# Antibody variants against an acyl carrier protein

The target is the acyl carrier protein from an unclassified Roseateles: MSTTTTEISQTLKTCLSGLAQGGAEVDLVNEDTNLFDVGIDSMNMTELVLRIEERFGLMLMPEELSADLFTRYGRLVDFVQRKLTHE

The starting antibody Fv, numbered sequentially along each chain, is: VH: QVQLQESGPGLVKPSETLSLTCTVSGYSISSGGNWGWIRQPPGKGLEWIGSIYNNWFPIYNPSLKTRVTISVDTSKNQFSLKLSSVTAADTAVYYCARIYNYYDSDTGYGSVYFDIWGQGTMVTVSS VL: QSALTQPPSASGSPGQSVTISCTGTSSDIGRYDSVSWYQQHPGKAPKLMIYEVSKRPSGVPDRFSGSKSGNTASLTVSGLQAEDEADYYCSSYLSISNHVFGGGTKLTVL

This is the structural model for those sequences.
Amino acid sequence: MSTTTTEISQTLKTCLSGLAQGGAEVDLVNEDTNLFDVGIDSMNMTELVLRIEERFGLMLMPEELSADLFTRYGRLVDFVQRKLTHE
Amino acid sequence: QVQLQESGPGLVKPSETLSLTCTVSGYSISSGGNWGWIRQPPGKGLEWIGSIYNNWFPIYNPSLKTRVTISVDTSKNQFSLKLSSVTAADTAVYYCARIYNYYDSDTGYGSVYFDIWGQGTMVTVSS
Amino acid sequence: QSALTQPPSASGSPGQSVTISCTGTSSDIGRYDSVSWYQQHPGKAPKLMIYEVSKRPSGVPDRFSGSKSGNTASLTVSGLQAEDEADYYCSSYLSISNHVFGGGTKLTVL
């Protein structure tokens, strides 16, 4: 499986769409964006995780989830890339 | 040695919020942990409500997600459940539990299970 | 309804073996070794009997064993004793937000 960082980021932005309250400036999300600052919270985090699992065909384990994964968007992209290449 | 005990009102009125607390003894939750809530309607099976992983990351059963909040209070060594807008369908015994999770990326083996359970507390939603 | 299917009942005589099945409604039950089994006596909390498909917690007799083939997990209780009469639930982690229990099996010791 070969999926580029750009393709991963595009798909992740689709997963974020509609969850980032305030009009979905998802296209402005960059690798340094803290997702908690753009409207991800405890109320919509489950939906984000479900979308990630569905869109990428992944099964996330609880020990793989940490707060810092969502504090920098680039880290989330790297995480998904690692899962897809069986890190 | 680790023990869990549920507490809260046994009777809740329809449309109100069910609020339960699980007190952990024999372990300091400030050290971290994974905690869950499970319920069982009378005469029926077990249903996972939700979990809070690493004391901060909540994940909820999608069928309940808009109504559930799980949180941790490390100063009281407790975690809690709030379920809003209850109806008679929410009448059940509510259990808190400790979650063990393990994943070995080298072998692809993993496990998520509830290794320690509280005694359970019956909550009735009266109409 | 639950995504895991168990027979509603099972029975056996003392000393016999009984096997309880747990079948996923999707192909994902076998992806990770995340199947666990719980025993519940009337009015009591569930007790973990088997984890990681086939492992026993300390204090669980070795007459309780677990296995899995494809999308079906199995709990076998050998040397059946009267105290084994209880409800048995399987559980599996299917995804981060989909942790499911089977519908339960009432085991009767004749």
């Amino acid at each position: 499986m070969s999926t580029t960082t750009t393709e991963i980021s595009q798909t992740l932005k689709t997963c974020l769409s509609g969850l980032a309250q305030g009009g979905a400036e998802v296209d402005l999300v960059n690798e340094d964006t803290n997702l908690f600052d753009v409207g991800i919270d405890s109320m919509n985090m489950t939906e984000l995780v479900l979308r990630i699992e569905e869109r990428f065909g992944l099964m996330l384990m609880p020990e793989e989830l940490s707060a810092d994964l969502f504090t920098r968007y680039g880290r989330l992209v790297d995480f998904v890339q690692r899962k897809l290449t069986h890190e | 040695q680790v023990q869990l005990q549920e507490s809260g009102p046994g009777l809740v009125k329809p449309s109100e919020t069910l609020s339960l607390t699980c007190t952990v003894s024999g372990y300091s939750i400030s050290s971290g942990g994974n905690w869950g809530w499970i319920r069982q309607p009378p005469g029926k099976g077990l249903e996972w409500i939700g979990s809070i992983y690493n004391n901060w990351f909540p994940i909820y059963n999608p069928s309940l997600k808009t109504r559930v909040t799980i949180s941790v209070d490390t100063s009281k060594n407790q975690f809690s459940l709030k379920l809003s807008s209850v109806t008679a369908a929410d009448t059940a015994v509510y259990y808190c539990a400790r979650i063990y999770n393990y994943y070995d990326s080298d072998t692809g083996y993993g496990s998520v299970y509830f290794d320690i359970w509280g005694q359970g507390t019956m909550v009735t939603v009266s109409s | 309804q639950s995504a895991l299917t168990q027979p509603p009942s099972a029975s056996g005589s003392p000393g016999q073996s009984v096997t309880i099945s747990c079948t996923g409604t999707s192909s994902d039950i076998g992806r990770y070794d995340s199947v666990s089994w719980y025993q519940q006596h009337p009015g009591k909390a569930p007790k973990l009997m088997i984890y990681e498909v086939s492992k026993r917690p300390s204090g669980v007799p070795d007459r309780f064993s677990g296995s899995k083939s494809g999308n079906t997990a199995s709990l076998t209780v050998s040397g059946l004793q009267a105290e084994d009469e209880a409800d048995y639930y399987c559980s599996s982690y299917l995804s981060i937000s989909n942790h499911v229990f089977g519908g339960g099996t009432k085991l009767t010791v004749l």

All structures and binding outcomes described here are computed predictions, not measurements.

## Trial 1: Heavy-chain asparagine 101 to lysine, light-chain leucine 94 to isoleucine

This variant is predicted to bind far less strongly than the starting design, which remains the incumbent. Heavy-chain Asn101 in CDR-H3 rests against the target's Pro62 and hydrogen-bonds to Glu63, while light-chain Leu94 in CDR-L3 only grazes target Met59. The variant cannot be placed reliably. Lysine may be too long for the site despite the nearby acid, but the two replacements cannot be separated.

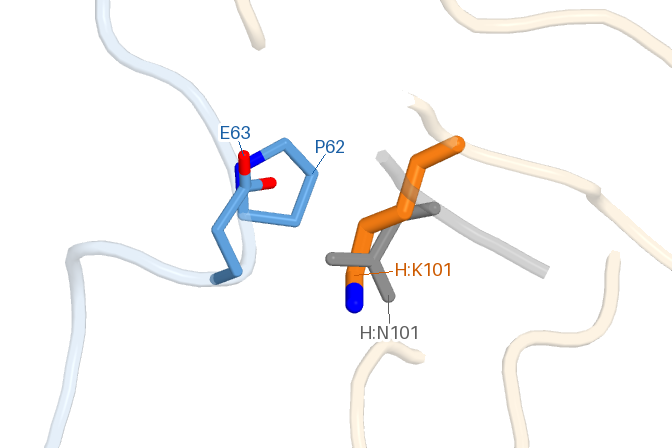
Heavy-chain asparagine 101 to lysine beside target Pro62 and Glu63, with the old side chain gray, the new one orange and target residues blue. The close-ups each come from a single predicted structure, whose polar contacts are dashed; the text follows the consensus of the predictions, so the two can differ.

## Trial 2: Light-chain tyrosine 93 to glutamine

The complex with this variant is predicted to be less tight than with the incumbent, which stays. Tyr93, in CDR-L3, lies across the target's Met59, Met61 and Pro62 and hydrogen-bonds to the Leu60 backbone. Glutamine yields no dependable pose; its polar amide presumably suits this greasy patch poorly.

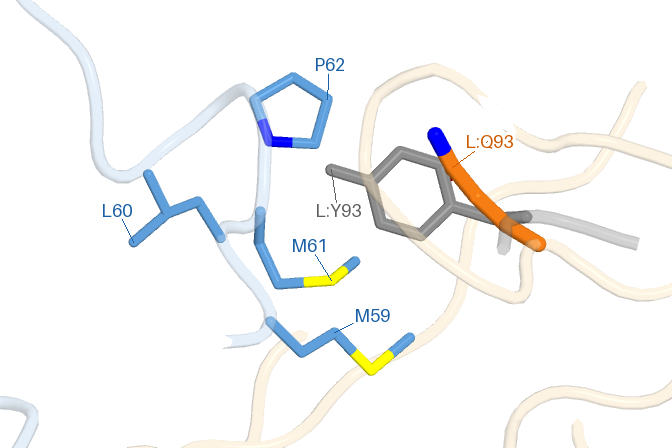
Light-chain tyrosine 93 to glutamine, with target Met59, Leu60, Met61 and Pro62.

## Trial 3: Heavy-chain valine 112 to glycine, light-chain leucine 94 to isoleucine

With these replacements, binding is expected to weaken, so neither is kept. Heavy-chain Val112 in CDR-H3 touches the target's Pro62, and glycine has no side chain to offer there. The pose is uncertain, though, and light-chain Ile94 could share responsibility.

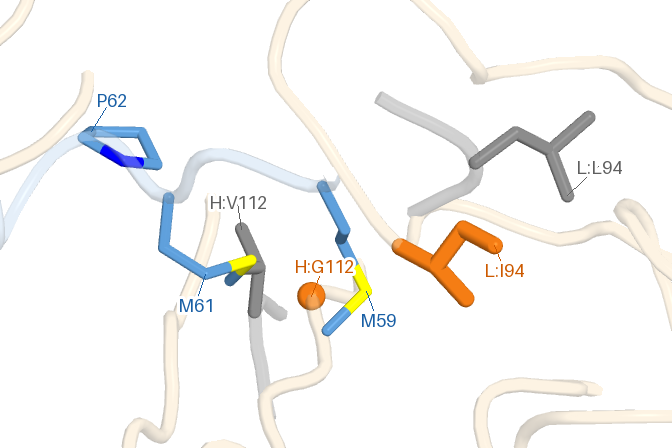
Heavy-chain valine 112 to glycine and light-chain leucine 94 to isoleucine, with target Met59, Met61 and Pro62.

## Trial 4: Heavy-chain tyrosine 102 to serine, light-chain serine 34 to leucine

This variant is predicted to bind more strongly and becomes the incumbent. Heavy-chain residue 102 only brushes the target's Met61 and Glu63, whether tyrosine or serine. In CDR-L1, Ser34 has no lasting contact, whereas Leu34 reaches target Met59 and Met61, natural partners for a hydrophobic side chain. Heavy-chain Asn101 also gains packing and a backbone hydrogen bond with target Glu63. The leucine is an attractive explanation, but the gain belongs to the pair.

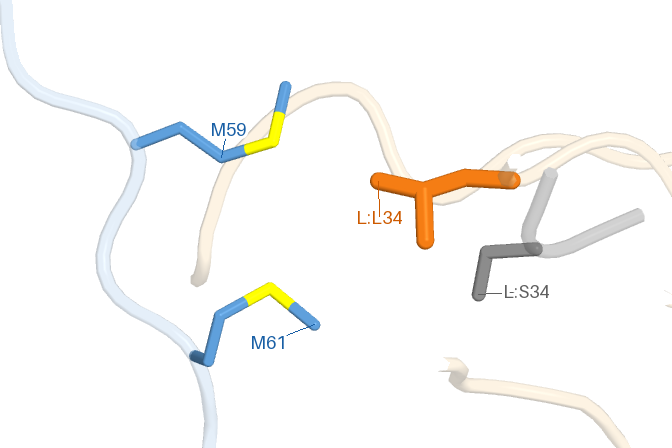
Light-chain serine 34 to leucine, with target Met59 and Met61.

## Trial 5: Heavy-chain asparagine 101 to phenylalanine

The modelled complex is less tight than the incumbent's, and the replacement is dropped. Phenylalanine touches the target's Met61 and Pro62 but gives up asparagine's contacts with Glu63. Heavy-chain Tyr103 also stops packing against target Glu63, and heavy-chain Val112 against Met61, suggesting that the ring crowds its neighbours.

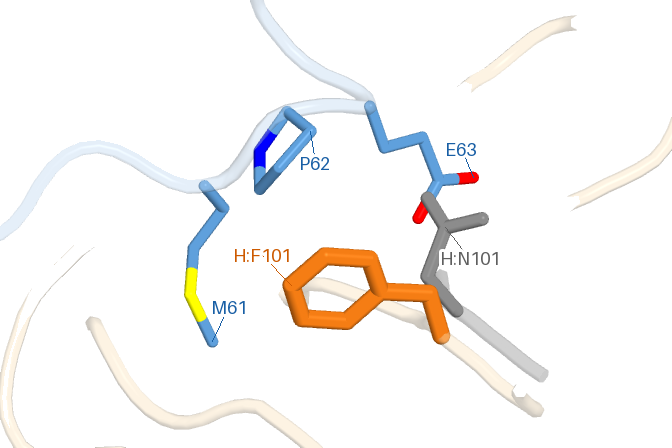
Heavy-chain asparagine 101 to phenylalanine, with target Met61, Pro62 and Glu63.

## Trial 6: Heavy-chain serine 111 to methionine, light-chain tyrosine 93 to valine

With this pair, binding is expected to weaken greatly; the incumbent stays. Heavy-chain Ser111 in CDR-H3 scarcely meets the target's Met61, while light-chain Tyr93 covers Met59 through Pro62. No trustworthy pose emerges. Short, beta-branched valine may fit that stretch badly, although the methionine could also contribute.

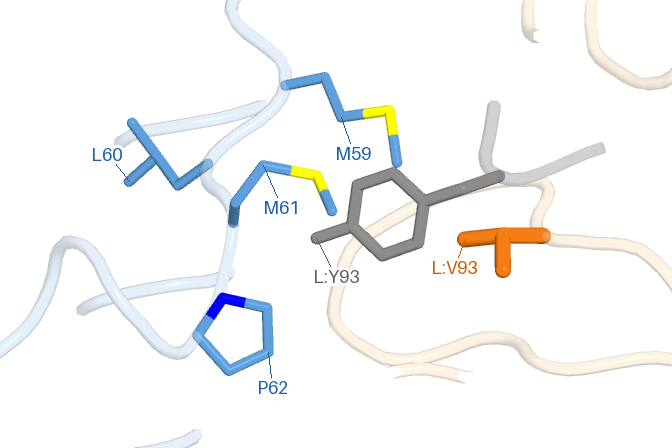
Light-chain tyrosine 93 to valine, with target Met59, Leu60, Met61 and Pro62.

## Trial 7: Heavy-chain proline 58 to leucine and tyrosine 103 to lysine

This variant is predicted to bind about as strongly as the incumbent and is not adopted. Residue 58 in CDR-H2 keeps its backbone hydrogen bond to the target's Thr46. Tyr103 contacts target Met61, Glu63 and Glu64, but lysine finds no stable partner despite those acids. Heavy-chain Phe57 loses target Met45, while heavy-chain Trp56 gains Leu65 and Phe70, so gains and losses may cancel.

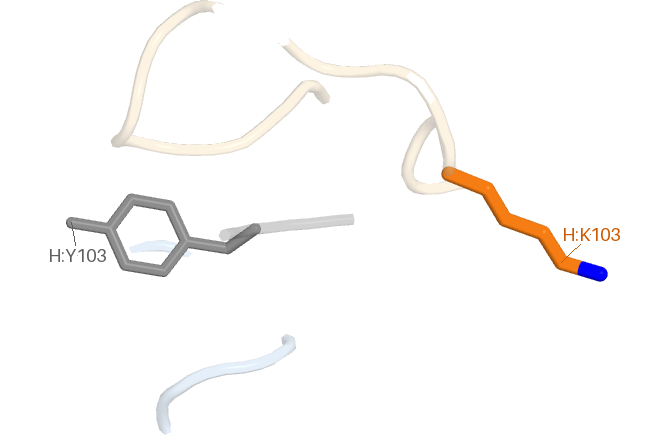
Heavy-chain tyrosine 103 to lysine, with the old binder laid onto the new pose and no target residue close enough to draw.

## Trial 8: Light-chain tyrosine 32 to aspartate and serine 95 to glutamate

The complex is predicted to be far less tight than the incumbent's, and both replacements are discarded. Tyr32 in CDR-L1 leans on the target's Met59, which aspartate hardly reaches. Ser95 in CDR-L3 skims target Glu53 and Met59, and glutamate there puts a negative charge beside Glu53. Lost packing and repulsion are both plausible costs.

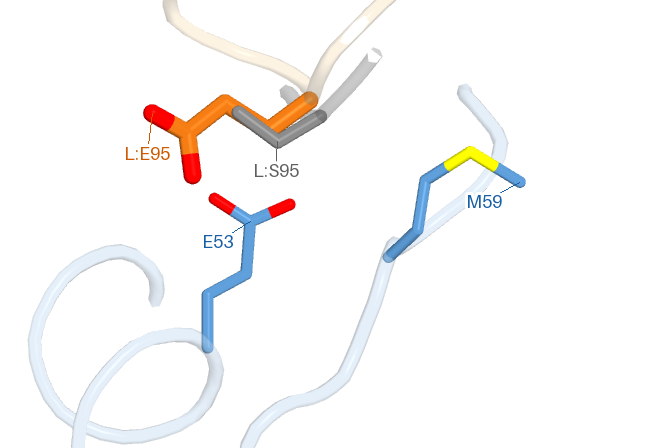
Light-chain serine 95 to glutamate, with target Glu53 and Met59.

## Trial 9: Heavy-chain asparagine 101 to arginine, light-chain serine 95 to aspartate

When these replacements are applied, binding is expected to weaken sharply, leaving the incumbent in place. Without a reliable pose, we can only infer why: arginine adds bulk where asparagine meets the target's Pro62 and Glu63, and aspartate again brings an acid near target Glu53. Either could be responsible.

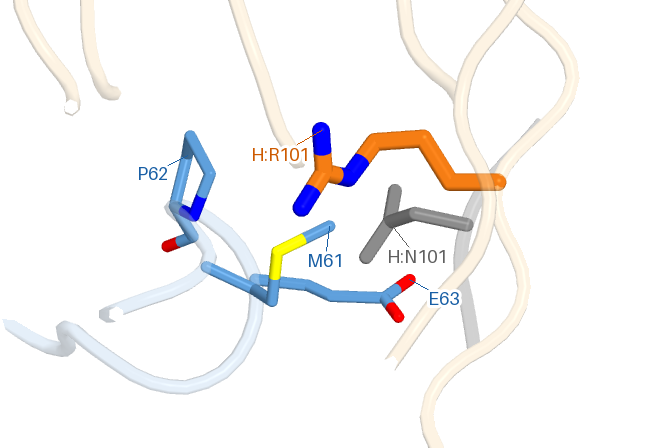
Heavy-chain asparagine 101 to arginine, with target Met61, Pro62 and Glu63.

## Trial 10: Heavy-chain proline 58 to glutamine, light-chain serine 95 to tyrosine

This variant is predicted to bind less strongly and is set aside. Heavy-chain Gln58 preserves the backbone bond to the target's Thr46, and light-chain Tyr95 presses against Glu53, which serine only skims. However, heavy-chain Asn54 loses its hydrogen bonds to the backbone of target Pro62 and Leu65. One or both replacements may shift how the antibody sits.

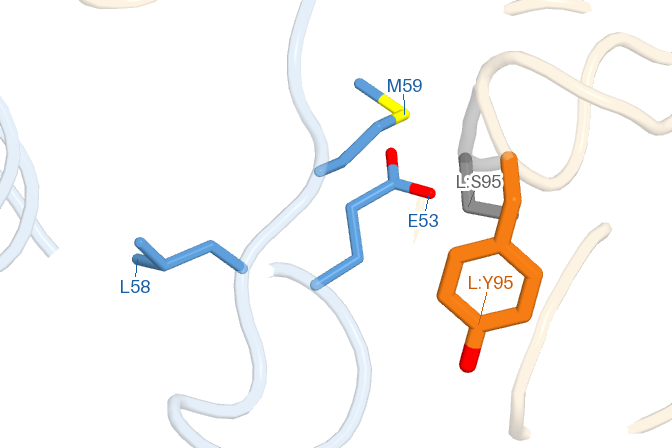
Light-chain serine 95 to tyrosine, with target Glu53, Leu58 and Met59.

## Trial 11: Light-chain isoleucine 96 to arginine

The computed complex is less tight than the incumbent's, so isoleucine stays. This CDR-L3 residue packs against the target's Glu53, Pro62 and Leu65. Arginine retains the backbone hydrogen bond to Glu53 but trades that packing for Leu50 and a salt bridge to Glu54. Among other shifts, heavy-chain Asn101 and Tyr103 lose backbone-mediated bonds with target Glu63, though Asn101 gains one to its side chain. The salt bridge apparently does not repay these losses.

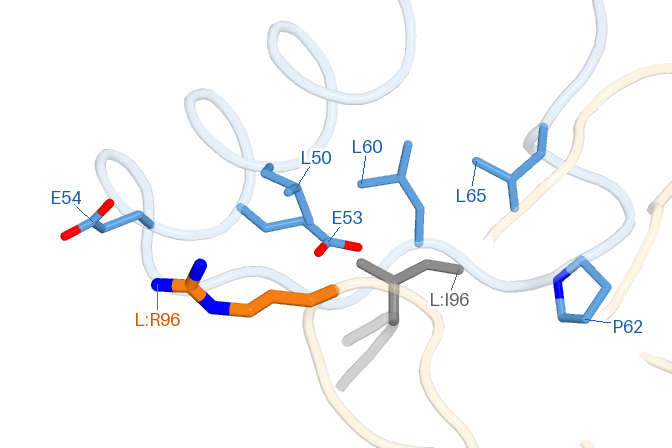
Light-chain isoleucine 96 to arginine, with target Leu50, Glu53, Glu54, Leu60, Pro62 and Leu65.

## Trial 12: Light-chain tyrosine 93 to isoleucine

With isoleucine here, binding is expected to weaken greatly, and the incumbent holds. Tyrosine's contacts with the target's Met59 through Pro62 give way to an unresolved pose. Hydrophobicity alone seems insufficient; like valine, isoleucine branches next to the backbone, a shape that may fit poorly.

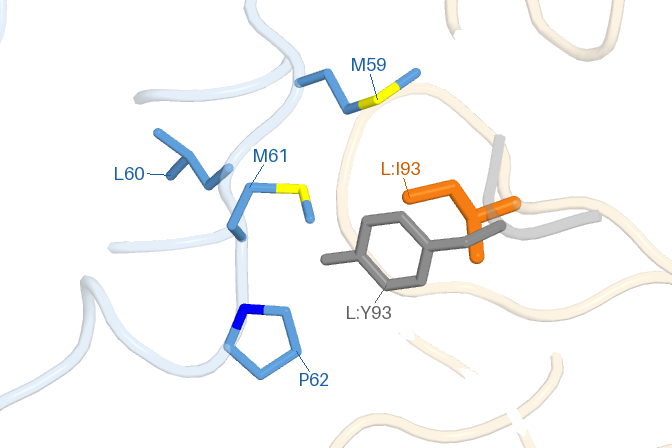
Light-chain tyrosine 93 to isoleucine, laid onto the earlier design's pose, with target Met59, Leu60, Met61 and Pro62.

## Trial 13: Heavy-chain asparagine 101 to serine

This variant is predicted to bind more strongly and takes over as incumbent. Serine still touches the target's Pro62 but, in this model, lacks asparagine's contacts with Glu63. Heavy-chain Trp56 gains target Phe36, while light-chain Ile96 loses Pro62. These contacts do not clearly explain the gain, but given the results with larger residues, a small one may let the surfaces settle together.

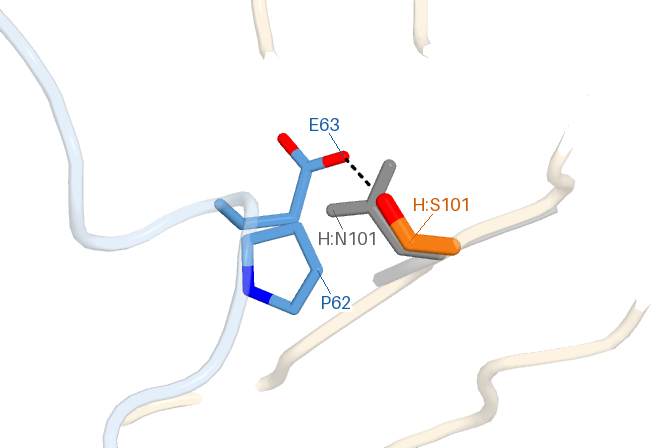
Heavy-chain asparagine 101 to serine, with target Pro62 and Glu63.

## Trial 14: Light-chain tyrosine 93 to leucine

The complex is predicted to be about as tight as the incumbent's, and tyrosine is retained. Leucine keeps the target's Pro62 but loses Met59, Met61 and the Leu60 hydrogen bond, while light-chain Ile96 regains Pro62. The ring and its hydrogen bond therefore look dispensable here. Leucine's branch, farther out than isoleucine's, may fit better, although the heavy chain has also changed between those trials.

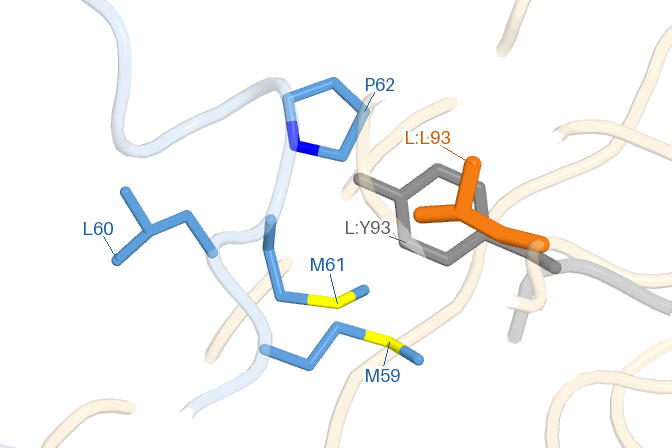
Light-chain tyrosine 93 to leucine, with target Met59, Leu60, Met61 and Pro62.

## Trial 15: Heavy-chain serine 105 to glutamine

With this replacement, binding is expected to stay about the same, and it is not carried forward. Ser105 in CDR-H3 just grazes the target's His86, whereas Gln105 hydrogen-bonds to it through its own backbone. Heavy-chain Trp56 and Ile59 lose target Phe36 and Thr46, respectively, perhaps offsetting that peripheral bond.

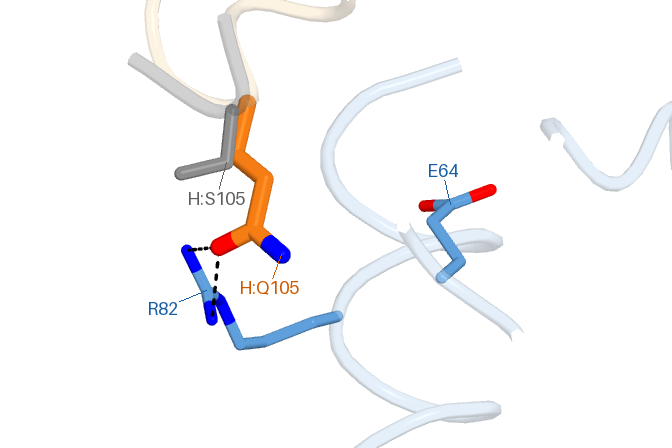
Heavy-chain serine 105 to glutamine, with target Glu64 and Arg82.

## Trial 16: Light-chain tyrosine 93 to alanine

This variant is predicted to bind less strongly, so the incumbent remains. Alanine holds none of tyrosine's contacts with the target's Met59 through Pro62. Light-chain Leu34 also loses target Met61, and light-chain Ile96 loses Glu53. The heavy chain gains polar contacts with target Glu47, Glu63 and Glu64, but these apparently cannot make up for the emptied patch.

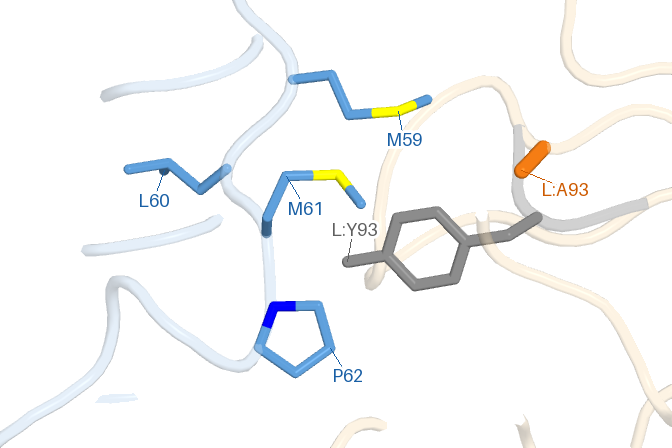
Light-chain tyrosine 93 to alanine, with target Met59, Leu60, Met61 and Pro62.

## Trial 17: Heavy-chain phenylalanine 57 to leucine

The modelled complex is tighter than the incumbent's, and the replacement is kept. In CDR-H2, Phe57 sits against the target's Met45, Thr46, Val49 and Leu65. Leucine keeps all but Met45, and heavy-chain Ile59 loses target Thr46. Lost contacts do not explain a gain; the smaller hydrophobic side chain may simply fit more comfortably.

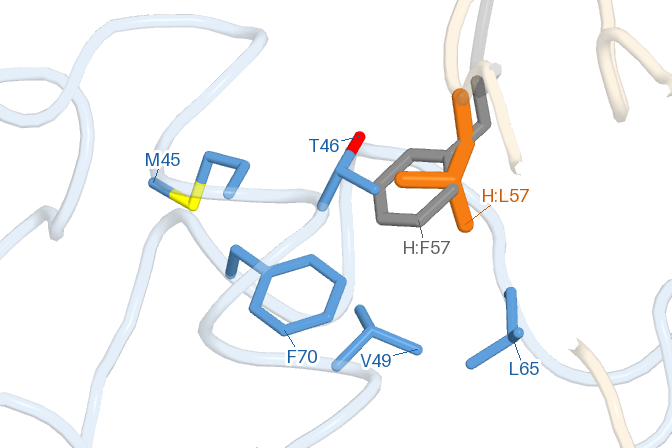
Heavy-chain phenylalanine 57 to leucine, with target Met45, Thr46, Val49, Leu65 and Phe70.

## The final design and what the target wants

The best design overall is: VH: QVQLQESGPGLVKPSETLSLTCTVSGYSISSGGNWGWIRQPPGKGLEWIGSIYNNWLPIYNPSLKTRVTISVDTSKNQFSLKLSSVTAADTAVYYCARIYSSYDSDTGYGSVYFDIWGQGTMVTVSS VL: QSALTQPPSASGSPGQSVTISCTGTSSDIGRYDLVSWYQQHPGKAPKLMIYEVSKRPSGVPDRFSGSKSGNTASLTVSGLQAEDEADYYCSSYLSISNHVFGGGTKLTVL

It carries heavy-chain Leu57, Ser101 and Ser102 with light-chain Leu34. It is predicted to bind far more strongly than the starting design, with a confidently modelled interface.

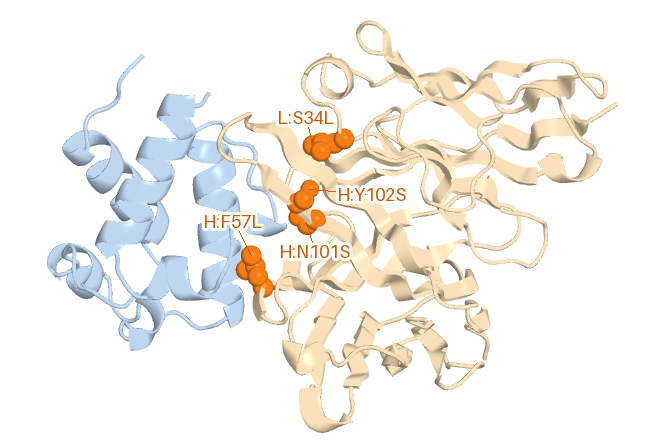
The final complex, with the target pale blue, the binder pale orange and side chains that differ from the start as orange spheres.

The predictions favor hydrophobic cover for the target's Met59, Met61 and Pro62. Light-chain Tyr32, Leu34 and Tyr93 surround the methionines, while heavy-chain Tyr53 and Val112 close on the proline. Light-chain position 93 does best with tyrosine or leucine, and poorly with glutamine, alanine or beta-branched residues. Heavy-chain position 101 favors a small residue, and in the final model its serine does hydrogen-bond to the target's Glu63 backbone.

A neighbouring, largely nonpolar surface takes heavy-chain Trp56 against target Phe36, Met45 and Phe70, and heavy-chain Leu57 against Thr46, Val49 and Leu65. Light-chain position 96, also beside target Leu65, prefers isoleucine to arginine. Backbone-mediated hydrogen bonds join heavy-chain Asn54 to target Pro62 and Leu65, heavy-chain Pro58 to Thr46, and light-chain Ile96 to Glu53.

The predictions argue against bulk at heavy-chain 101 and, from paired replacements only, against acids at light-chain 95 near target Glu53. Although the target is acidic, no variant with an added lysine or arginine improves predicted binding; well-fitted hydrophobic side chains are the better-supported choice.